Mutations in an antibody Fv modelled against riboflavin synthase

The target was bacterial riboflavin synthase, the enzyme that catalyses the last step of riboflavin biosynthesis. Its site comprised strand surfaces, a short helical stretch and neighbouring loops, with charged and nonpolar side chains intermixed. All structures and binding outcomes were computed, not measured.

Target sequence: MFTGLVREVGRVEAVERSGEGAEIVVAAELARELEPGDSIAVDGVCLTAVDTAPSRFRVQAMAETLRRSTLGELAAGTRVNLEPALAVGDRLGGHIVQGHVDGVAEVVGCAAEGFARRVEVRPPARLLRYIVEKGSVALAGVSLTVAAVAESTFSVALIPETQERTTLGELAAGSRVNIEVDVLAKHVDRLVREYVHNLPAAGAGEAGR

Starting Fv: VH: QVQLQQSDAELVKPGASVKISCKASGYTFTSYLMHWAKQKPEQGLEWIGYINPQNGETKYNEKFKGKATLTADKSSSTAYMQLNSLTSEDSAVYFCKRDDPLHWGQGTTLTVSS VL: DIQMTQSPASLSVSVGETVTITCRASENIDLDVAWYQQKQGKSPQLLVYAADILKDGVPSRFSGSGSGTQYSLKINSLQSEDFGSYYCQHVPDHIETFGGGTRLEIK

A model of the two together, with the target as the first chain:
């Protein structure tokens, strides 16, 4: 479990690919806080540290994880958002982030908006129903509030702190970014669908979704 | 208020090159990708590629690599597509379009006639 | 790499009829389908996105449906302004793929 409040931006030192996945070495100061077996989110993907040293750690990503996320695109020198797993009693400063990336979204526009940057994002179409104005979404492991929803896109506003303390300051039109929708939105959607299916026939008039 | 104004129809000979323009207004040109598509008479639409006007990065449909070259001029808010070594198969209407939120140019008819 | 096969290629129908146009993808595209209407001499206009979400301002007689590899656009009670061409589109990963189109003509 994670919060979407990034602790550090790390740097990929090495990626060693195989038929079963990849081993990724990440340079980071927070590595001294990690032990083998600990969970860490890397761009919002929950991974297990398999080896640690004072200034770097190694994780394994399975082939499916590489296919479903931007982790398949990592190379030496790539910067990544890092968050250690939430401990019992920690504050939930963002929202509930499982570290189970739902897919890869595409940035279709970025524009200055005062001190913020407005980023327009096209998610996988199947995720649009979980994305609502003023709701939560995680992009590359960063908890954000949805500023607006358009036809096939949504937008977020990146405040200066988010731009400086995460990799999201590097986003541009054409960027690919891991997305995880709010798990609460999935549960609400499921419960509403079950409630609508259980309505008497006379009462189901507006429940088109 | 978003407007994508494309250049006028072109009549050209086989083997020549042509450059089609798409002038953007009503939004920040460099903030969004610009896509191009081809539509032949009585056929479907084909995606050609995109350009990021901010940095000039492009991506092409493999079918159009070597045929089309996409460029952008930030100072005039204009995207360009050059088509080389024209044949009759290149006769079509060509559209520019902004990525989502979606907006289409009016189309430019290209006729390649011997 | 993904191919979109649209059918029928053309239809001749009367005002008031119900029309269904289908689009089949070569692999699972997971609701990532848009539908467009194009009048002769004009650019395409978006009707439906994400398989079944109607664009604001599009009449409710239009609807989209489908999942996996099979998708449909339905027009209930066809109106005279609905004649023209219709296209499905798959867009994800910045590679855009269109169906072959359906020409809808007055009978």
């Amino acid at each position: 479990m994670f919060t979407g409040l990034v602790r550090e931006v790390g740097r990929v030192e090495a990626v060693e690919r195989s038929g079963e996945g990849a081993e990724i070495v990440v340079a980071a100061e927070l590595a001294r806080e990690l032990e083998p077996g600990d969970s860490i989110a890397v761009d919002g993907v929950c991974l297990t540290a398999v080896d640690t040293a004072p200034s770097r750690f190694r994780v394994q990503a399975m082939a499916e994880t590489l296919r479903r996320s931007t982790l398949g695109e990592l190379a030496a020198g790539t910067r990544v958002n890092l968050e250690p797993a939430l401990a019992v009693g920690d504050r939930l400063g963002g929202h509930i982030v499982q570290g189970h990336v739902d897919g890869v979204a595409e940035v279709v526009g970025c524009a200055a908006e005062g001190f913020a940057r407005r980023v327009e994002v096209r998610p996988p179409a199947r995720l649009l129903r979980y994305i609502v104005e003023k709701g939560s979404v995680a992009l590359a492991g960063v908890s954000l509030t949805v500023a607006a929803v358009a036809e096939s896109t949504f937008s977020v506003a990146l405040i200066p702190e988010t731009q400086e303390r995460t990799t999201l300051g590097e986003l541009a039109a054409g960027s690919r970014v891991n997305i995880e929708v709010d798990v609460l939105a999935k549960h609400v959607d499921r419960l509403v669908r079950e409630y609508v299916h259980n309505l008497p026939a006379a009462g189901a008039g507006e429940a088109g979704r | 208020q978003v407007q994508l104004q494309q250049s006028d129809a072109e009549l050209v000979k086989p083997g020549a090159s042509v450059k089609i323009s798409c002038k953007a207004s009503g939004y920040t040109f460099t903030s969004y990708l610009m896509h191009w598509a081809k539509q032949k008479p009585e056929q479907g639409l084909e995606w050609i590629g995109y350009i990021n006007p901010q940095n000039g990065e492009t991506k092409y449909n493999e079918k159009f690599k070597g045929k089309a070259t996409l460029t952008a001029d930030k100072s005039s808010s204009t995207a360009y597509m050059q088509l080389n070594s024209l044949t009759s198969e290149d006769s079509a209407v060509y559209f520019c379009k902004r990525d989502d939120p979606l907006h289409w140019g009016q189309g430019t008819t290209l006729t390649v006639s011997s | 790499d993904i191919q979109m096969t649209q059918s029928p290629a053309s239809l001749s129908v009367s005002v008031g009829e119900t029309v269904t146009i289908t689009c089949r993808a070569s692999e699972n595209i997971d609701l990532d389908v848009a539908w467009y209407q194009q009048k002769q001499g004009k650019s395409p206009q978006l009707l439906v996105y994400a398989a079944d979400i109607l664009k604001d301002g599009v009449p409710s007689r239009f609807s989209g449906s489908g999942s996996g590899t099979q998708y449909s656009l339905k027009i209930n009670s066809l109106q005279s302004e609905d004649f023209g061409s219709y296209y499905c589109q798959h867009v994800p990963d910045h590679i855009e793929t269109f169906g072959g189109g359906t020409r809808l003509e007055i009978k």

Numbering is sequential along each chain. Each candidate was made from, and compared with, the working design, meaning the best one up to that point.

1. With light-chain D30L and D32Q, the complex was predicted to form far less readily. In CDR-L1, D30 had made a salt bridge with target R126, and D32 had rested against target A125. The candidate could not be placed reliably. Leucine cannot pair with arginine's charge, a plausible cost, but the mutations were not tested separately.

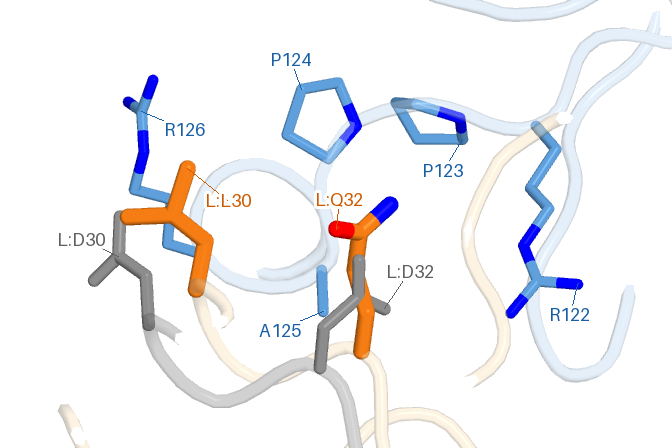
Light-chain D30L and D32Q are laid onto the earlier pose near target A125 and R126, with old side chains gray, new ones orange and target residues blue. These views use one predicted model apiece and draw its polar contacts as dashes; the text counts only contacts that most of the models share.

2. The light-chain D93E variant was predicted to bind much worse. D93, in CDR-L3, had formed a salt bridge with target R176, and no dependable pose emerged with glutamate. Because the charge was preserved, the extra methylene may have put the carboxylate in an unsuitable position.

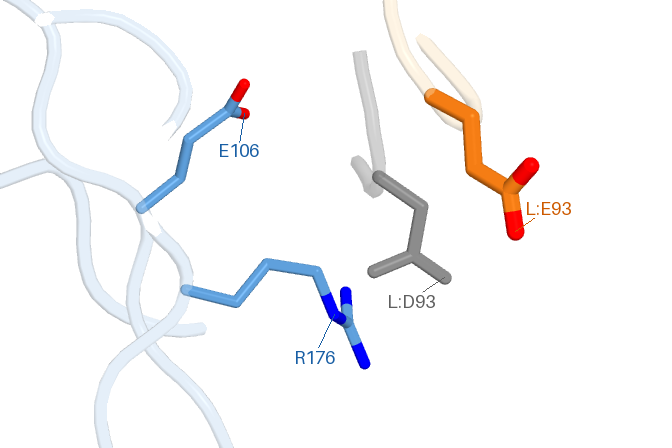
Light-chain D93E is shown with target E106 and R176.

3. Light-chain D93W was expected to weaken the complex. Tryptophan gave up the salt bridge, lay against target V104, E106 and R176, and hydrogen-bonded to E106 through its backbone. These contacts may explain why it cost less than glutamate, although neither replacement matched the short aspartate.

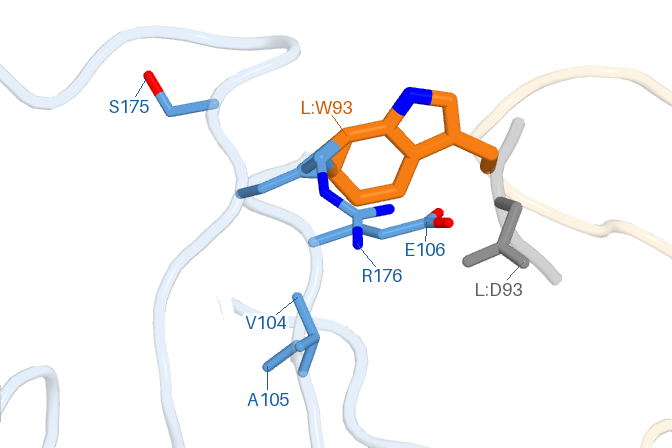
Light-chain D93W is shown with target V104, E106 and R176.

4. On introducing heavy-chain L33A, predicted binding fell sharply. L33, in CDR-H1, had made nonpolar contact with target A173, and the alanine variant had no well-defined binding mode. A methyl group was probably too short to fill the space opposite such a small target residue.

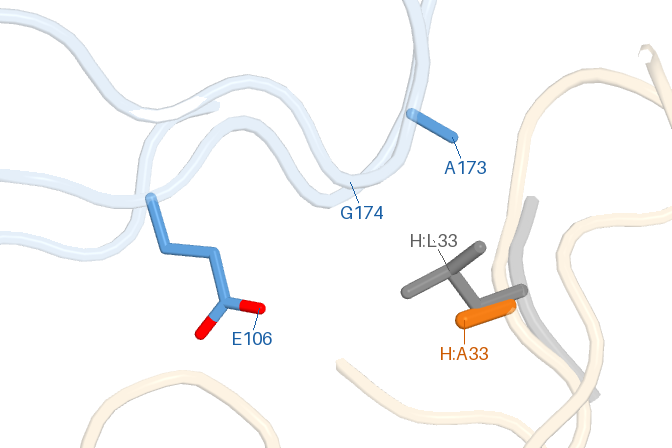
Heavy-chain L33A is laid onto the earlier pose beside target A173 and G174.

5. With heavy-chain N52V and light-chain K55N, the modelled complex formed far less readily. N52, in CDR-H2, had hydrogen-bonded to the backbone of target A173, while K55, in CDR-L2, had lain against target E151. The candidate's placement was uncertain. Valine has no side-chain hydrogen-bonding group and asparagine lacks lysine's reach and charge, so either mutation could have contributed.

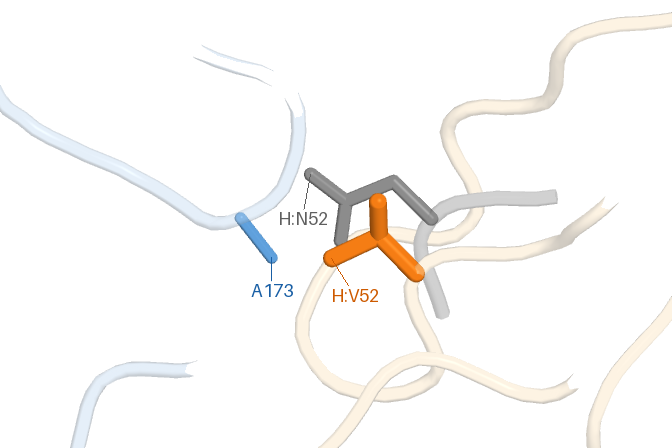
Heavy-chain N52V is shown with target A173.

6. The heavy-chain N52D variant bound much worse in the prediction. No trustworthy pose replaced the one in which N52 bonded to target A173. Aspartate resembles asparagine in shape but, like valine, cannot normally donate a side-chain hydrogen bond. This suggested that the position needed a donor for the target's backbone carbonyl.

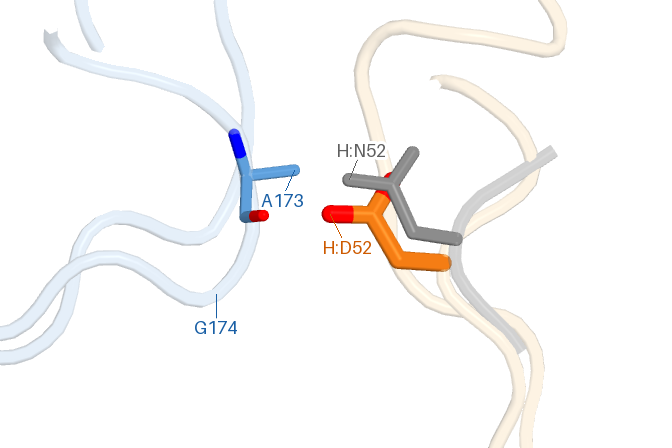
Heavy-chain N52D is laid onto the earlier pose near target A173 and G174.

7. Heavy-chain D99Y with light-chain L31R was expected to weaken the complex. D99, in CDR-H3, had contacted target V108, whereas the tyrosine only grazed target R122, and heavy-chain Y32 picked up a contact with V108. L31, in CDR-L1, had lain along target R126, but its replacement put a positive charge near target R129. Repulsion from this arginine-bearing helix was a likely penalty, though inseparable from the CDR-H3 change.

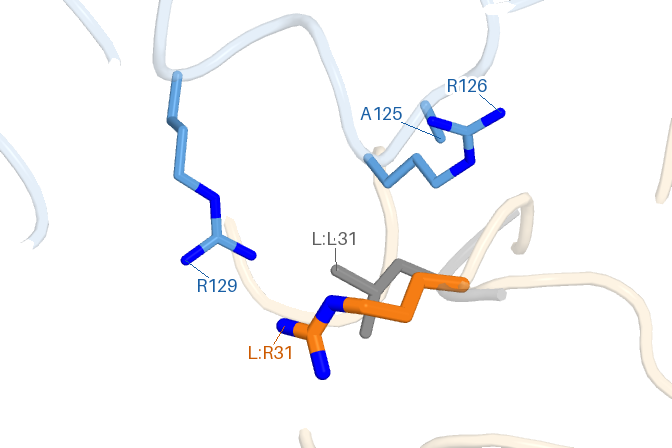
Light-chain L31R is shown with target A125, R126 and R129.

8. For heavy-chain Y32F and L33F, predicted binding dropped steeply. These CDR-H1 residues had covered target G109 and A173, respectively, and the double mutant could not be positioned with confidence. Either the missing hydroxyl or the bulkier ring at heavy-chain position 33 could have been responsible. Alongside L33A, the result was consistent with leucine being a good fit.

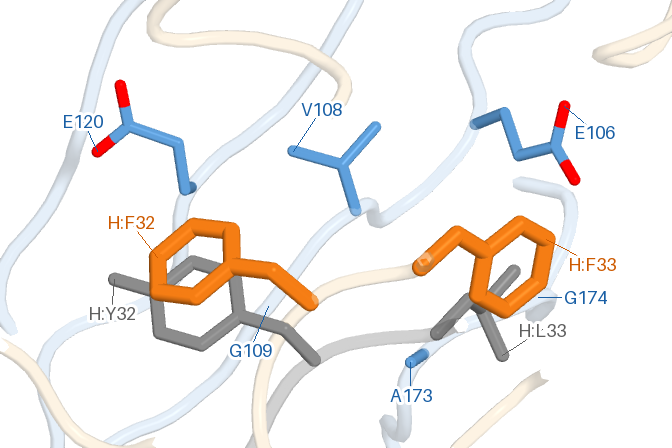
Heavy-chain Y32F and L33F are shown with target G109, A173 and G174.

9. With light-chain A50W, the complex was predicted to form much less readily. A50, in CDR-L2, had only brushed target A125 and L128, and the tryptophan variant yielded no reliable arrangement. The light contact of alanine evidently did not mean there was room for an indole ring.

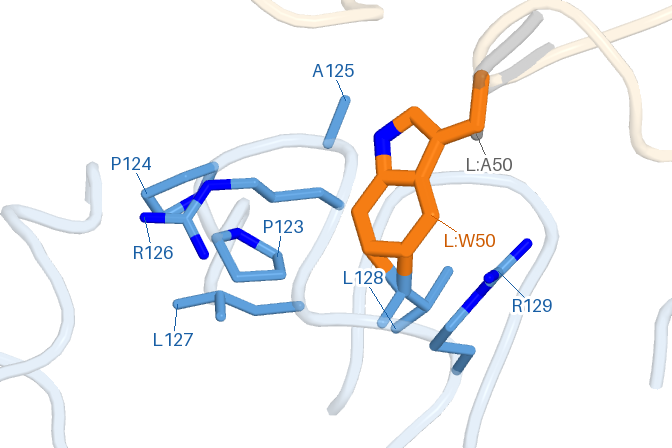
Light-chain A50W is shown with target A125, L128 and neighbouring residues.

10. The variant combining heavy-chain P101T and light-chain Y49R was predicted to bind far worse. P101, in CDR-H3, had rested on target E120. Framework residue Y49 had contacted target L128, E151 and S152 and hydrogen-bonded to the E151 backbone. The new pose was unresolved. Loss of proline's rigidity or of tyrosine's flat surface may have outweighed any attraction between arginine and E151.

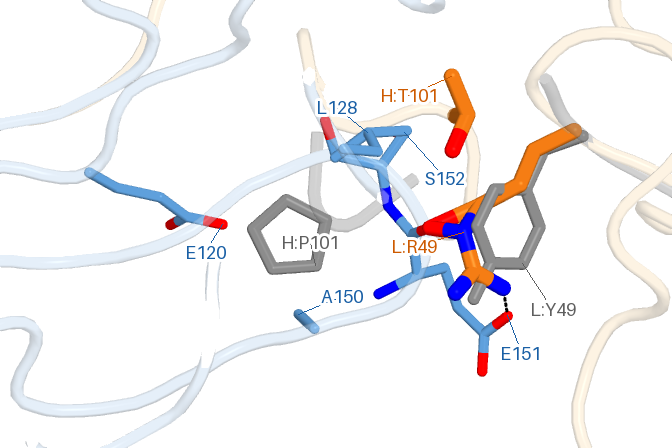
Light-chain Y49R and heavy-chain P101T are shown with target E120, L128, E151 and S152.

11. Light-chain H94F was expected to strengthen the complex. H94, in CDR-L3, had touched target E106 and hydrogen-bonded to it through its backbone. Phenylalanine lacked that bond but extended across target E106, V107 and G174, while light-chain K55 gained a salt bridge with target E151. The less polar ring appeared to suit this strand surface better. The candidate became the working design.

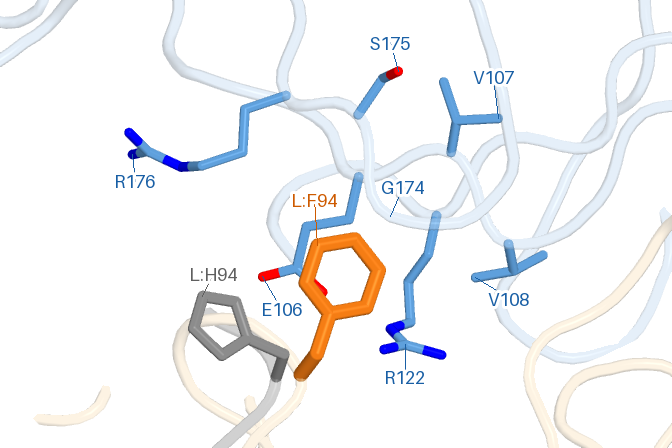
Light-chain H94F is shown with target E106, V107 and G174.

12. With heavy-chain S31D and light-chain I53R, predicted binding rose. In CDR-H1, D31 kept the backbone-to-backbone hydrogen bond with target C110 and the contact with target A111, exchanging serine's side-chain bond for packing against C110. In CDR-L2, I53 had made no consistent contact, whereas R53 reached target L128, presumably with its long aliphatic segment. Neither mutation could be credited alone, and both were carried forward.

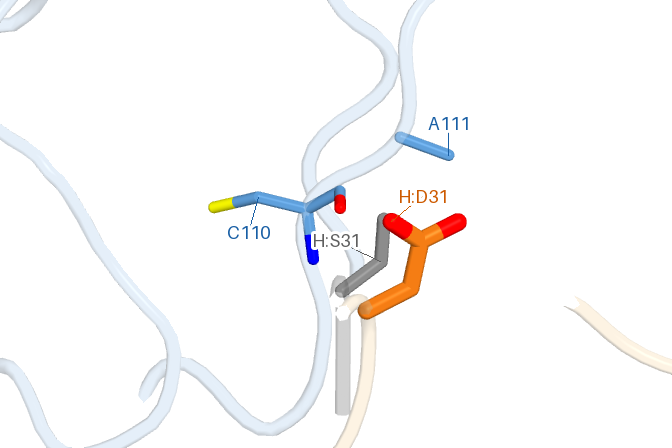
Heavy-chain S31D is shown with target C110 and A111.

13. With light-chain D32L and Y49N, the modelled complex formed far less readily. D32 had been only marginally in contact with target A125, but Y49 had lain on target E151 and S152 and bonded to the E151 backbone. No convincing pose was obtained. Asparagine probably could not span the same distance, although both positions had been changed only in double mutants, leaving the cause open.

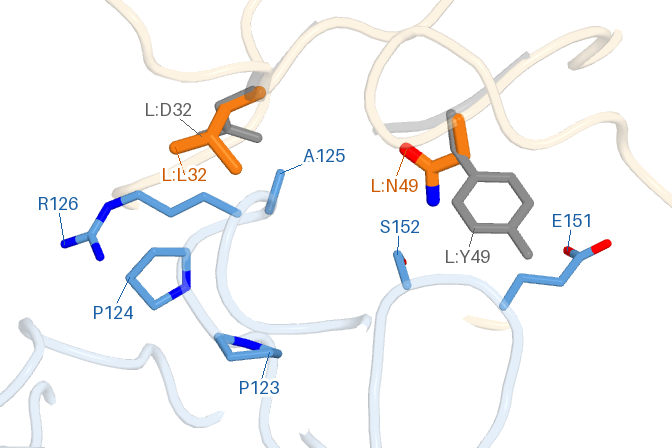
Light-chain D32L and Y49N are laid onto the earlier pose near target A125, E151 and S152.

14. The light-chain P92E variant was predicted to bind better. Proline and glutamate alike only skimmed target E106, so direct contacts did not explain the result. Elsewhere, heavy-chain P101 settled against target E120 and light-chain D32 against target A125. Removing proline may have let CDR-L3 relax and the Fv reseat. The mutation joined the working design.

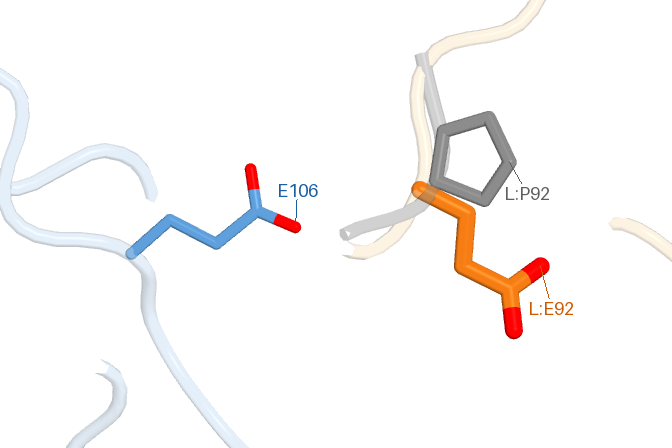
Light-chain P92E is shown with target E106.

15. Light-chain F94W was expected to weaken the complex. F94 had covered target E106, V107, G174 and S175. Tryptophan exchanged the S175 contact for one with target V108 and added hydrogen bonds with E106 and the G174 backbone. However, heavy-chain D99 and P101 lost contact with target V108 and E120. The larger ring seemed to gain locally by displacing CDR-H3, and phenylalanine was retained.

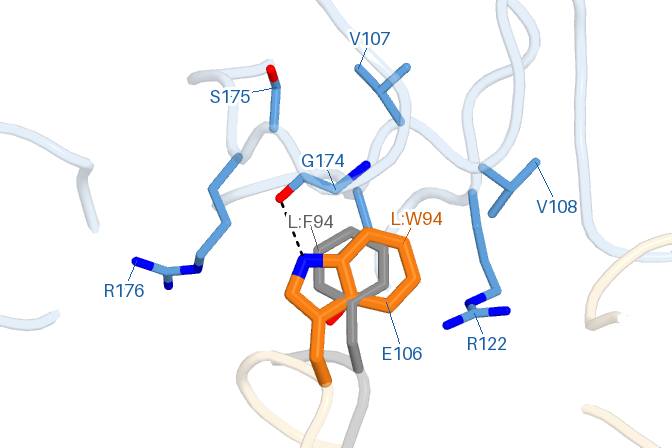
Light-chain F94W is shown with target E106, V107, V108, G174 and S175.

16. When light-chain A50W was made in the updated working design, predicted binding fell steeply. Where alanine had scarcely met target A125 and L128, tryptophan pressed against both and against target P123, E151 and S152. Heavy-chain D99 lost target V108. Heavy-chain D100 lost its salt bridge with target R122 and its hydrogen bond to target S152, bonding instead to target T153 and approaching the like-charged target E120. The indole apparently wedged the interface out of register, in line with candidate 9.

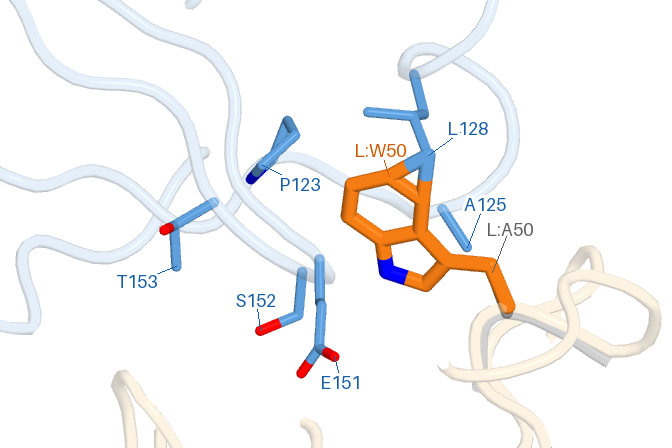
Light-chain A50W is shown with target P123, A125, L128, E151 and S152.

17. With heavy-chain D31S and D100G, the complex was predicted to form about as readily. S31 kept only the backbone bond with target C110. Glycine gave up D100's interactions with target R122, S152 and T153 and just grazed target V108 and E120, while light-chain D56 lost its backbone bond to target E151. In possible compensation, heavy-chain Y32 met target E120 and heavy-chain L33 made a backbone-to-backbone bond with target V108. D100 thus appeared dispensable in this combination, but neither mutation was kept.

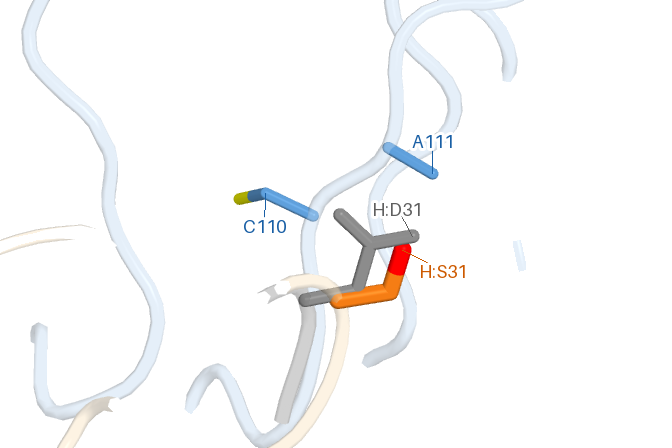
Heavy-chain D31S is shown with target C110 and A111.

The best design overall was candidate 14, carrying heavy-chain S31D and light-chain I53R, P92E and H94F. It was predicted to bind far better than the starting Fv, with a confidently modelled interface.

Final Fv: VH: QVQLQQSDAELVKPGASVKISCKASGYTFTDYLMHWAKQKPEQGLEWIGYINPQNGETKYNEKFKGKATLTADKSSSTAYMQLNSLTSEDSAVYFCKRDDPLHWGQGTTLTVSS VL: DIQMTQSPASLSVSVGETVTITCRASENIDLDVAWYQQKQGKSPQLLVYAADRLKDGVPSRFSGSGSGTQYSLKINSLQSEDFGSYYCQHVEDFIETFGGGTRLEIK

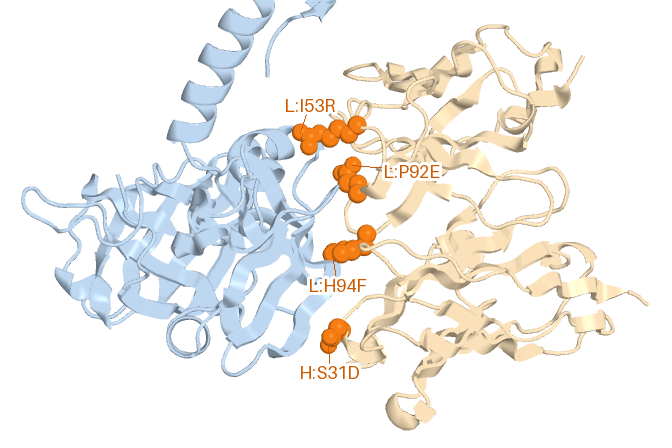
The whole final complex is shown with the target pale blue, the binder pale orange and side chains that differ from the start as orange spheres.

For this target, the predictions favored closely sized side chains. Single mutations gave the clearest support for leucine at heavy-chain 33 against target A173, a hydrogen-bond-donating asparagine at heavy-chain 52 for the A173 backbone, and aspartate at light-chain 93 opposite target R176. They also favored phenylalanine at light-chain 94 over target E106, V107 and G174, a small residue at light-chain 50, and glutamate over proline at light-chain 92, probably for an indirect reason.

Paired mutations gave more tentative support for light-chain D30 and L31 against target R126, light-chain Y49 on the target's E151–S152 loop, and heavy-chain D31 together with light-chain R53. In the final model, heavy-chain D99 and D100 also paired with target R122, and light-chain K55 with target E151, although none was tested alone. The predictions argued against tryptophan at light-chain 50, 93 or 94, against the seemingly conservative heavy-chain N52D and light-chain D93E, and probably against positive charge near target R129. Added local contact was not favored when it came at the expense of the fit of CDR-H3.